The target is a replication initiation protein from Enterobacteriaceae.

Target sequence: MSDLIAYKSNALIEASYKLTLQEQRFLLVCISRLKSREDSPSPDEQKTMTITAAEFHDAFPDMGRQHAEARLKEAIDRLWDRSVIIKNEEKREEFRWVQYRAQYFKGEAKVDITFSDAIMPYLT

Starting minibinder sequence: EDALRALRSGDPLVLEFVGNSFDDDHPEIARYFDVTRDENGNLVLRRPRSEEAARALLRIMERYMTPAQRRIFRNLARRAAR

Folding the sequences together gives this model.
Amino acid sequence: MSDLIAYKSNALIEASYKLTLQEQRFLLVCISRLKSREDSPSPDEQKTMTITAAEFHDAFPDMGRQHAEARLKEAIDRLWDRSVIIKNEEKREEFRWVQYRAQYFKGEAKVDITFSDAIMPYLT
Amino acid sequence: EDALRALRSGDPLVLEFVGNSFDDDHPEIARYFDVTRDENGNLVLRRPRSEEAARALLRIMERYMTPAQRRIFRNLARRAAR
Repeated sequence: MSDLIAYKSNALIEASYKLTLQEQRFLLVCISRLKSREDSPSPDEQKTMTITAAEFHDAFPDMGRQHAEARLKEAIDRLWDRSVIIKNEEKREEFRWVQYRAQYFKGEAKVDITFSDAIMPYLT
Repeated sequence: EDALRALRSGDPLVLEFVGNSFDDDHPEIARYFDVTRDENGNLVLRRPRSEEAARALLRIMERYMTPAQRRIFRNLARRAAR
């Protein structure tokens, strides 16, 4: 049980170290919103969330307010192509961080994201 | 209390957030803690060496973090306590 928890944490961290600063920052904002299984709302609501440029800037104000939308977009664009690799003695598994994303055209500086079903146990 | 426990345990996500919340221009952080960079250039803070170091880090965080940053840290620390 403790070994399984440590294993999941190590795999997530190893995958996180391959990410750029903006990807890591974005993930930290998202992960901070996820609740444990004991406290979880419905699964669809938890794995899907909306992040605004204002929220991203509030979490990391050193980036400058005028850059927050670009940094948010950069993070999602880069994260879309990222995979997590988990290996044990039997197999090597690979799955994506993100299974869905949306950008808004009408001047709204926000993105919608849905995390993959495979990664959710590592995030919660 | 959860915050101190999370820092002392060295939870990787907590330390990653704290490292991402400060930079090389915060000499208090570099003076008291090992700060390195990963292969992508992202700041990595290592686990505090003692309870005194962890408490010093918490004081720095409370002084300089915004309410939003403190909220994120608290949620990550609560997650780590599980």

Every structure and binding outcome described here came from computational prediction, and none was measured.

## Mutant 1: Ile72Arg

The binder mutation Ile72Arg was predicted to diminish binding severely relative to the starting design. Ile72, in the binder's fifth helix, had rested against target Ser32 and Ala59. With arginine there, the binder could not be placed on the target with confidence, so no new contacts could be assigned. A compact hydrocarbon side chain suits such small neighbors, whereas a long, charged one probably lacked both room and a compensating partner. The starting design remained the incumbent.

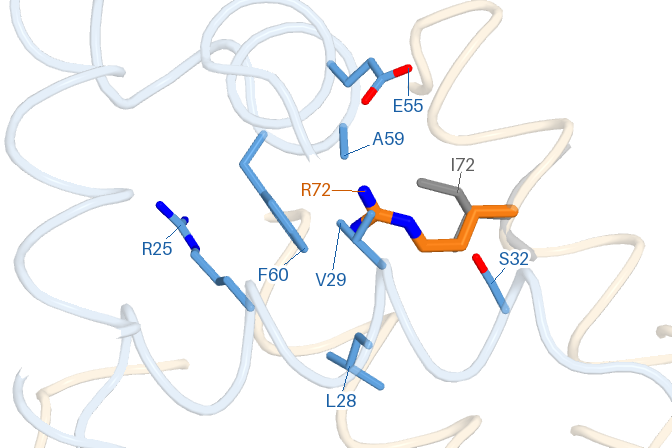
Ile72Arg is laid onto the earlier design's pose near target Leu28, Ser32 and Ala59, with the old side chain gray, the new one orange and target residues blue. Only one of the repeated predictions is pictured each time, with dashes for its possible hydrogen bonds; the text follows the consensus of the predictions, so the two can differ.

## Mutant 2: Glu16Leu

With Glu16Leu, in the second helix, the binder outperformed the incumbent in silico. The glutamate had formed a hydrogen bond with target Ser16, while the leucine packed against target Ser16, Tyr17 and Leu28. Covering an aromatic ring and an aliphatic side chain with leucine was plausibly worth more than the lost polar bond.

The pose also shifted. Binder Asn20 gained a hydrogen bond to target Gln24, binder Val35 met target Tyr17, and binder Arg37 formed a salt bridge with target Glu14. Meanwhile, binder Phe17 and Gln69 ceased packing against target Phe60 and Ala59, respectively. Leu16 was carried forward.

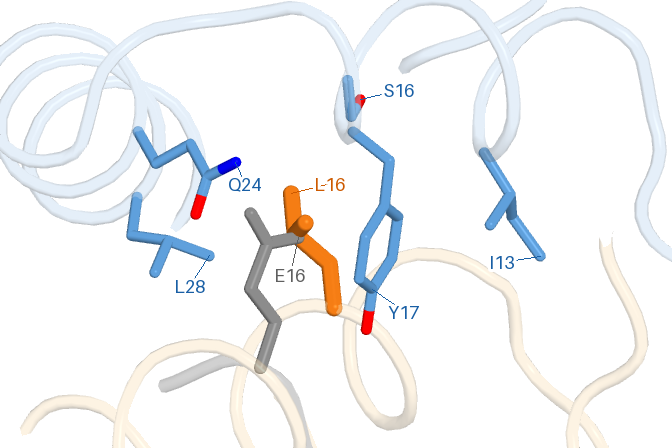
Glu16Leu is shown with target Ile13, Ser16, Tyr17, Gln24 and Leu28.

## Mutant 3: Ser21Val

The predicted effect of Ser21Val, also in the second helix, was positive. Neither side chain touched the target consistently, but the pose moved again. Binder Phe17 recovered target Phe60, binder Leu13 reached target Leu12, and binder Val44 packed against target Tyr17. The Val35 contact and Arg37 salt bridge of the preceding mutant disappeared, as did the contact between binder Leu16 and target Ser16. Valine may have acted indirectly, by altering how the helix sat within the binder. This mutant became the incumbent.

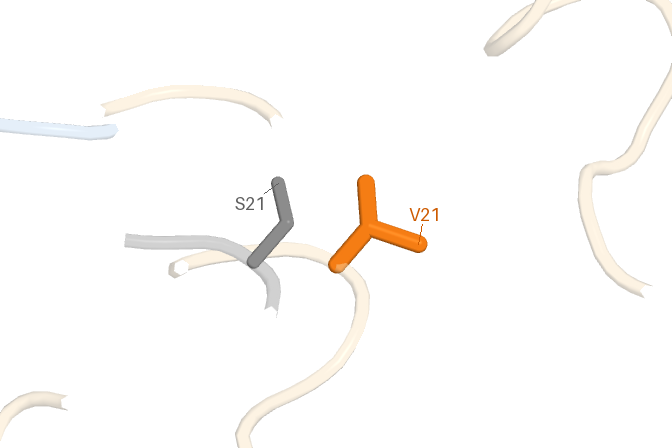
Ser21Val is shown with no target residue close enough to be drawn.

## Mutant 4: Asn42Arg

Asn42Arg, in the binder's second strand, left predicted binding essentially unchanged. The asparagine had only grazed target Leu19, Leu21 and Gln24, whereas the arginine donated hydrogen bonds to the Leu19 backbone and to Gln24. Such bonds replace bonds to water, and holding a flexible side chain still carries a cost, which may explain the lack of net gain. Asn42 was retained.

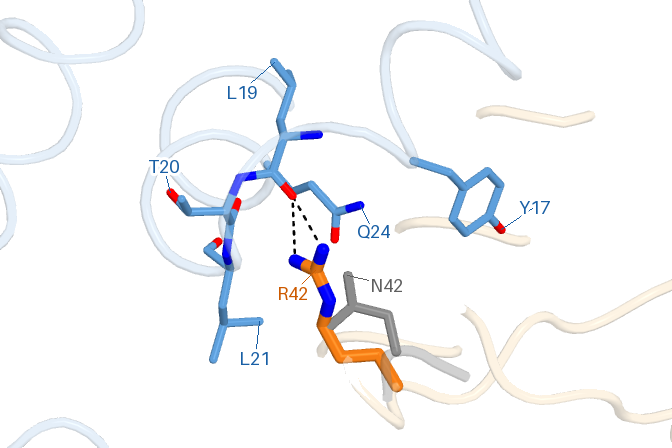
Asn42Arg is shown beside target Tyr17, Leu19, Thr20, Leu21 and Gln24.

## Mutant 5: Leu76Asn

The Leu76Asn mutant was inferior to the incumbent by the score. From the fifth helix, the binder's leucine had covered target Ile31 and Ser32, but asparagine kept only the Ser32 contact. The two side chains are similar in shape, so the likely weakness was the amide's polarity, a poor match for isoleucine. The mutation was discarded.

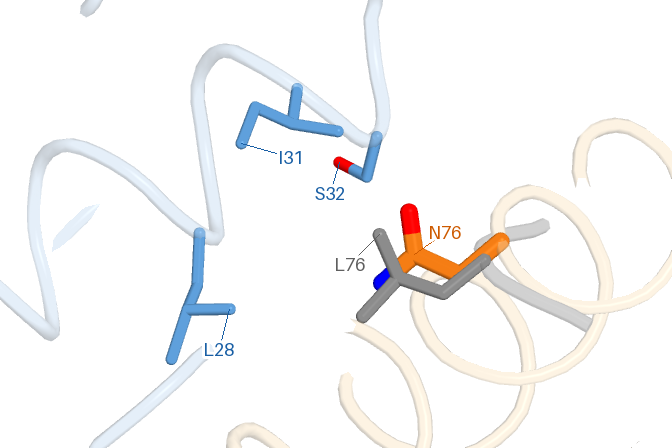
Leu76Asn is shown with target Leu28, Ile31 and Ser32.

## Mutant 6: Leu13Asp and Asn20Ala

Together, Leu13Asp and Asn20Ala in the second helix had a strongly negative predicted effect. Binder Leu13 had packed against target Leu12 and Ile31. Binder Asn20 had hydrogen-bonded to target Gln24 while lying against Leu28 and Phe60. The double mutant yielded no reliable binding arrangement. Aspartate would put a charge among nonpolar side chains, and alanine would remove a hydrogen-bonding group, but this mutant alone could not separate the two effects. Neither mutation was kept.

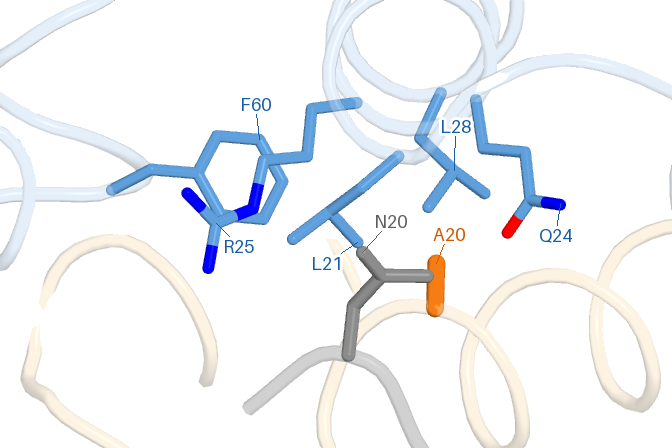
Asn20Ala is shown with target Leu21, Gln24, Arg25, Leu28 and Phe60.

## Mutant 7: Leu76Arg and Arg79Lys

A binder carrying Leu76Arg and Arg79Lys in the fifth helix underperformed in silico by a wide margin. Binder Arg79 had donated a hydrogen bond to the backbone of target Leu123. The new Arg76 took over that bond but gave up the leucine's packing against target Ile31 and Ser32, while Lys79 merely brushed target Ile31, Leu34 and Lys35. Binder Asn75 also lost its packing against target Ser32.

Preserving the hydrogen bond was thus not enough. The result agreed with Leu76Asn in suggesting a need for nonpolar contact at position 76, although the lysine's share of the loss was unknown. The incumbent stood.

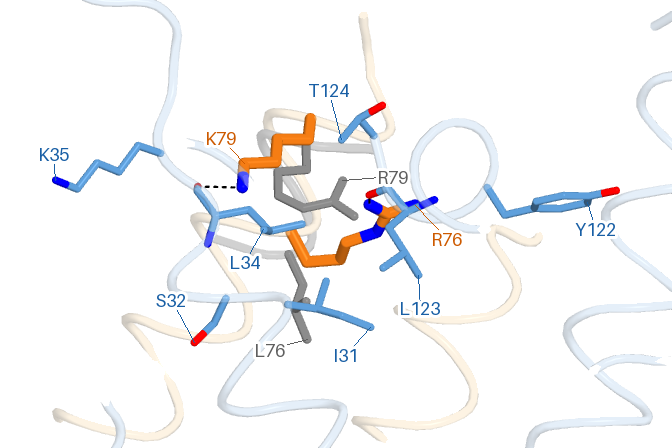
Leu76Arg and Arg79Lys are shown near target Ile31, Ser32, Leu34, Lys35 and Leu123.

## Mutant 8: Arg74Glu

By the score, the Arg74Glu mutant was about level with the incumbent. Although position 74 lay in the same helix as binder Ile72 and Leu76, neither arginine nor glutamate made lasting contact with the target. That probably explains why even a reversal of charge was tolerated. Arg74 stayed.

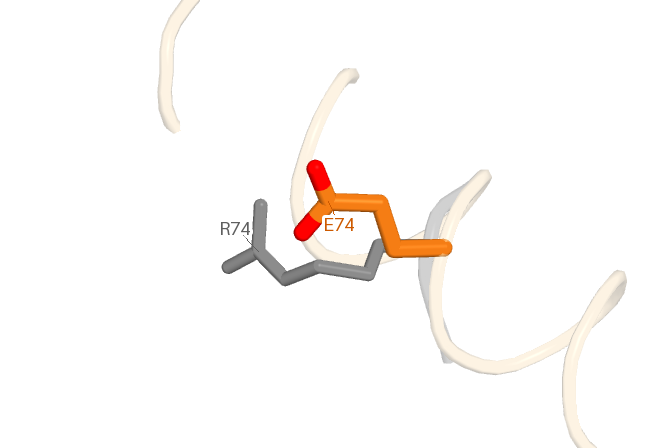
Arg74Glu is shown with no target residue within drawing range.

## Mutant 9: Asp25Glu and Asp38Thr

The pair Asp25Glu and Asp38Thr was predicted to boost binding. Binder position 25, in a loop, had no persistent target contact in either form. In the first strand, binder Asp38 had only skimmed target Tyr17 and Gln24, whereas threonine packed against Tyr17. Elsewhere, binder Leu13 exchanged target Leu12 for Ile13, and binder Asn42 settled against target Leu21.

An uncharged side chain bearing a methyl group should suit a tyrosine ring better than a carboxylate does. That offered a plausible explanation, but neither mutation was tested alone. Both entered the incumbent.

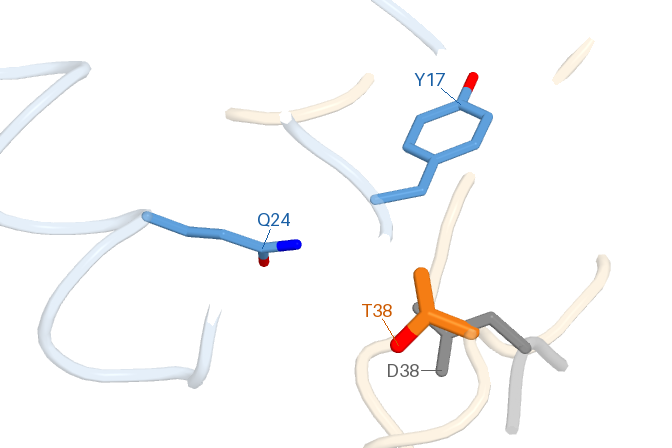
Asp38Thr is shown with target Tyr17 and Gln24.

## Mutant 10: Ser9Arg

Ser9Arg, in the binder's first helix, made the design far inferior by the score. Neither residue engaged the target steadily, and the contacts did not explain the loss. The mutation was dropped.

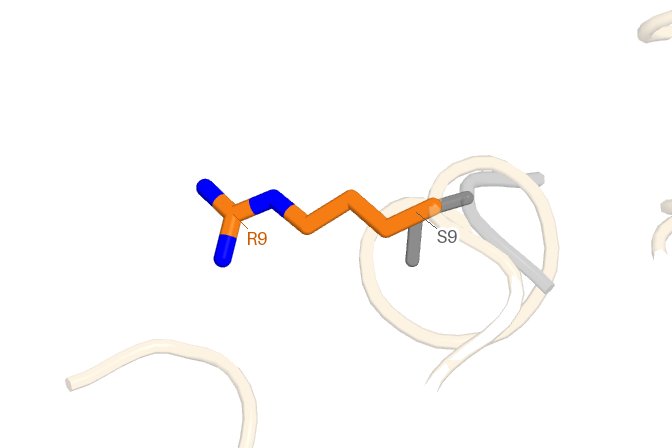
Ser9Arg is shown with no target residue near enough to appear.

## Mutant 11: Arg8Gln

For the adjacent mutation Arg8Gln, the predicted effect was negative. Position 8 had no regular target partner before or after. However, binder Leu13 lost its packing against target Ile13, and binder Arg79 lost its hydrogen bond to the target Leu123 backbone. These losses suggested an indirect influence on how the binder sat. Arg8 was retained.

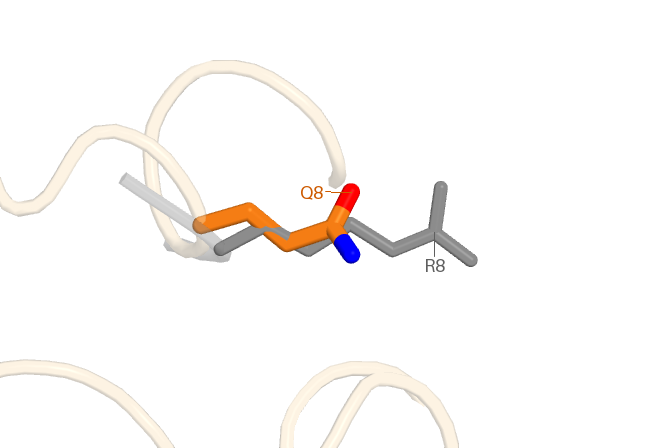
Arg8Gln is shown without target residues, none being close enough.

## Mutant 12: Val35Ile

The Val35Ile mutant underperformed the incumbent in silico. This first-strand position made no stable target contact with either side chain. Binder Arg79 gained a hydrogen bond to the backbone of target Ile31, but binder Leu13 parted from target Ile13. The extra carbon may have disturbed the binder's own packing, and valine was kept.

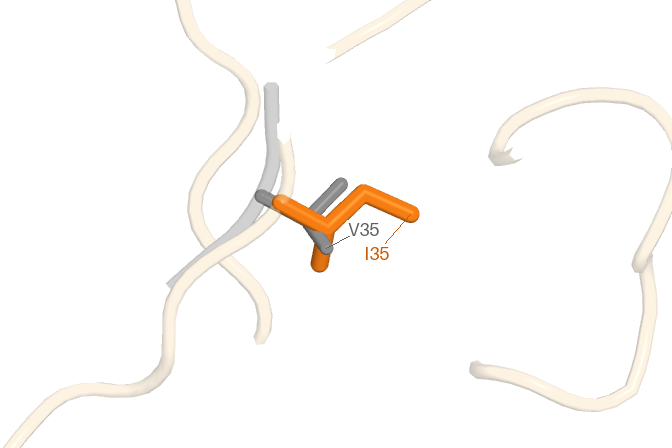
Val35Ile is shown with no target residue lying close enough to draw.

## Mutant 13: Asp24Glu

Lengthening a binder loop residue through Asp24Glu was predicted to diminish binding. Neither acid held a contact with the target, yet binder Leu16 lost its packing against target Gln24, and binder Asn42 came away from target Leu21. Because the charge was unchanged, a difference in loop geometry was a possible cause. The incumbent was unaltered.

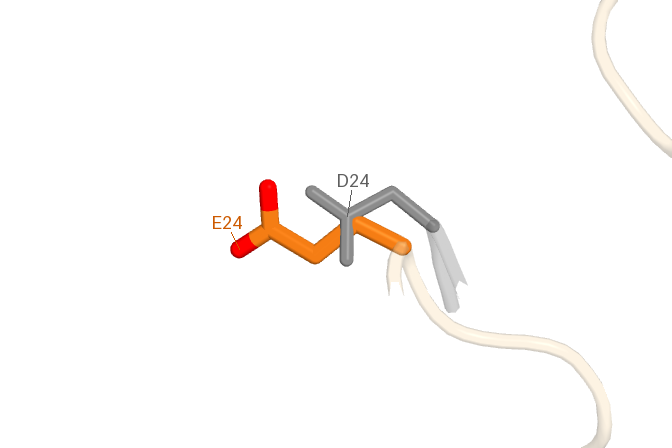
Asp24Glu is shown with no target residue in the immediate vicinity.

## Mutant 14: Arg49Gly

Arg49Gly, in another binder loop, proved inferior by the score. Neither residue had a steady target contact, so the interface offered no explanation. Glycine increases backbone freedom and might have loosened the fold. Arg49 remained.

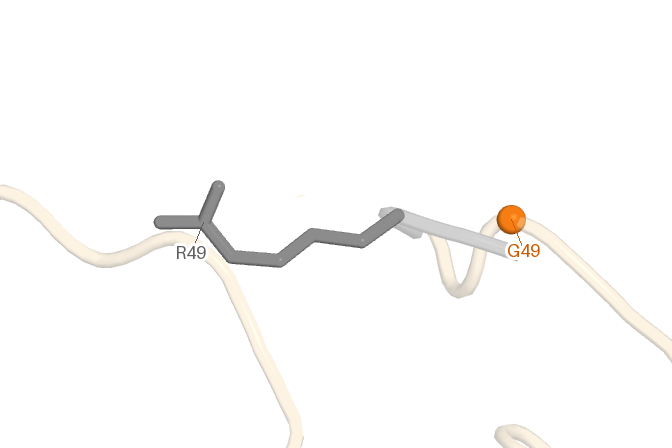
Arg49Gly is shown with no target residue sufficiently near to be included.

## Mutant 15: Asn20Met

The predicted effect of Asn20Met in the second helix was negative. In this incumbent, binder Asn20 only lightly touched target Leu21, Gln24, Arg25, Leu28 and Phe60. Methionine packed against all of them, and binder Leu13 gained contact with target Leu28, but binder Leu16 lost target Tyr17. Filling this partly polar pocket may have displaced a more valuable interaction, a reminder that additional contact need not improve a design. Asn20 was kept.

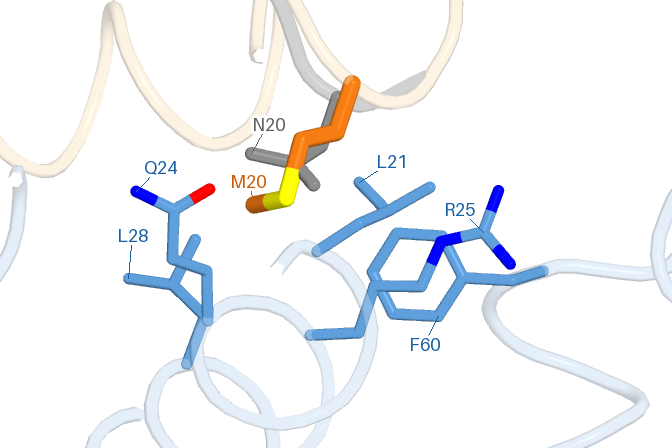
Asn20Met is shown among target Leu21, Gln24, Arg25, Leu28 and Phe60.

## Mutant 16: Asn20Ala and Asp24Glu

Combining Asn20Ala with Asp24Glu gave a binder that underperformed in silico. Where the asparagine had made only glancing contacts, Ala20 hydrogen-bonded through its backbone to target Arg25. Binder Glu24 and Glu25 now approached target Asp62, bringing like charges together. Binder Asn40 and Asn42 lost their hydrogen bonds to the target Lys18 backbone and to target Gln24, respectively, and binder Leu13 slipped from target Ile13 to Leu12.

Repulsion may have contributed, but Asp24Glu had already been unfavorable alone, so the alanine's part was unclear. Since Ala20 still permitted a defined pose here, Leu13Asp seemed the likelier cause of the large loss in mutant 6, although the backgrounds differed. Neither mutation was adopted.

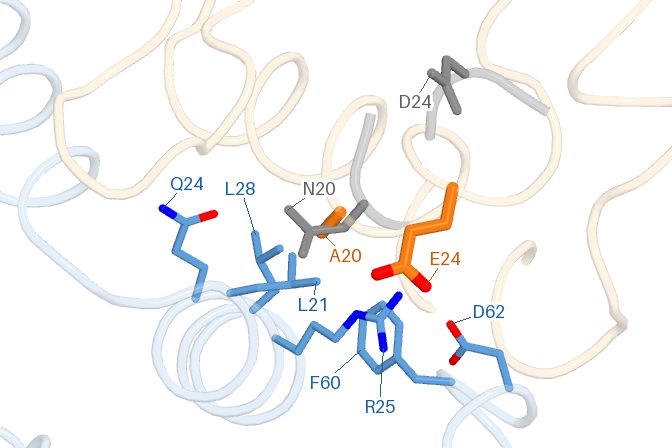
Asn20Ala and Asp24Glu are shown with target Leu21, Gln24, Arg25, Leu28, Phe60 and Asp62.

## The resulting design

The best design was mutant 9, carrying Glu16Leu, Ser21Val, Asp25Glu and Asp38Thr. It was far superior to the starting design by the score, and its interface was predicted with confidence.

Final sequence: EDALRALRSGDPLVLLFVGNVFDDEHPEIARYFDVTRTENGNLVLRRPRSEEAARALLRIMERYMTPAQRRIFRNLARRAAR

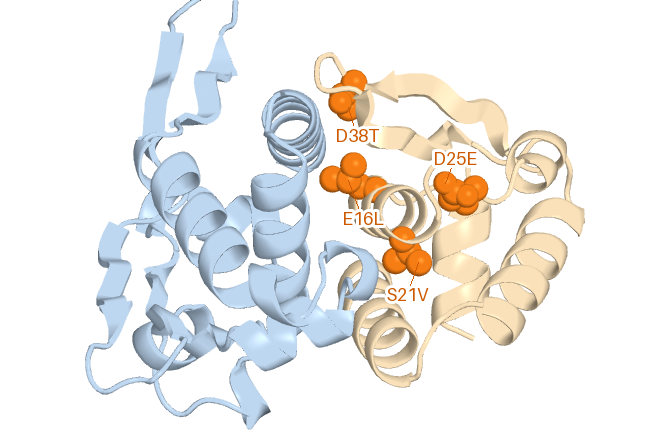
The final complex is shown with the target pale blue, the binder pale orange and the side chains that differ from the start as orange spheres.

The predictions favored nonpolar side chains along the binder's second helix: Pro12 and Leu13 against target Ile13, Leu13 also against Ile31, Leu16 against Tyr17 and Leu28, and Phe17 against Leu28 and Phe60. Uncharged Thr38 and Val44 of the binder added to the cover over target Tyr17. On the fifth helix, aliphatic Ile72 and Leu76 were preferred over target Ala59, Ser32 and Ile31.

Polar binder residues complemented this packing, with Asn40, Gln69, Asn75 and Arg79 bonding to the target backbone and Asn42 to target Gln24. At binder position 20, asparagine was preferred to the bulkier methionine. Away from the contact surface, the predictions favored Val21 and the original Arg8, Ser9, Asp24, Val35 and Arg49. They argued against polar or charged replacements at binder positions 72 and 76, and less certainly against a charge at position 13 or acidic side chains brought close to target Asp62.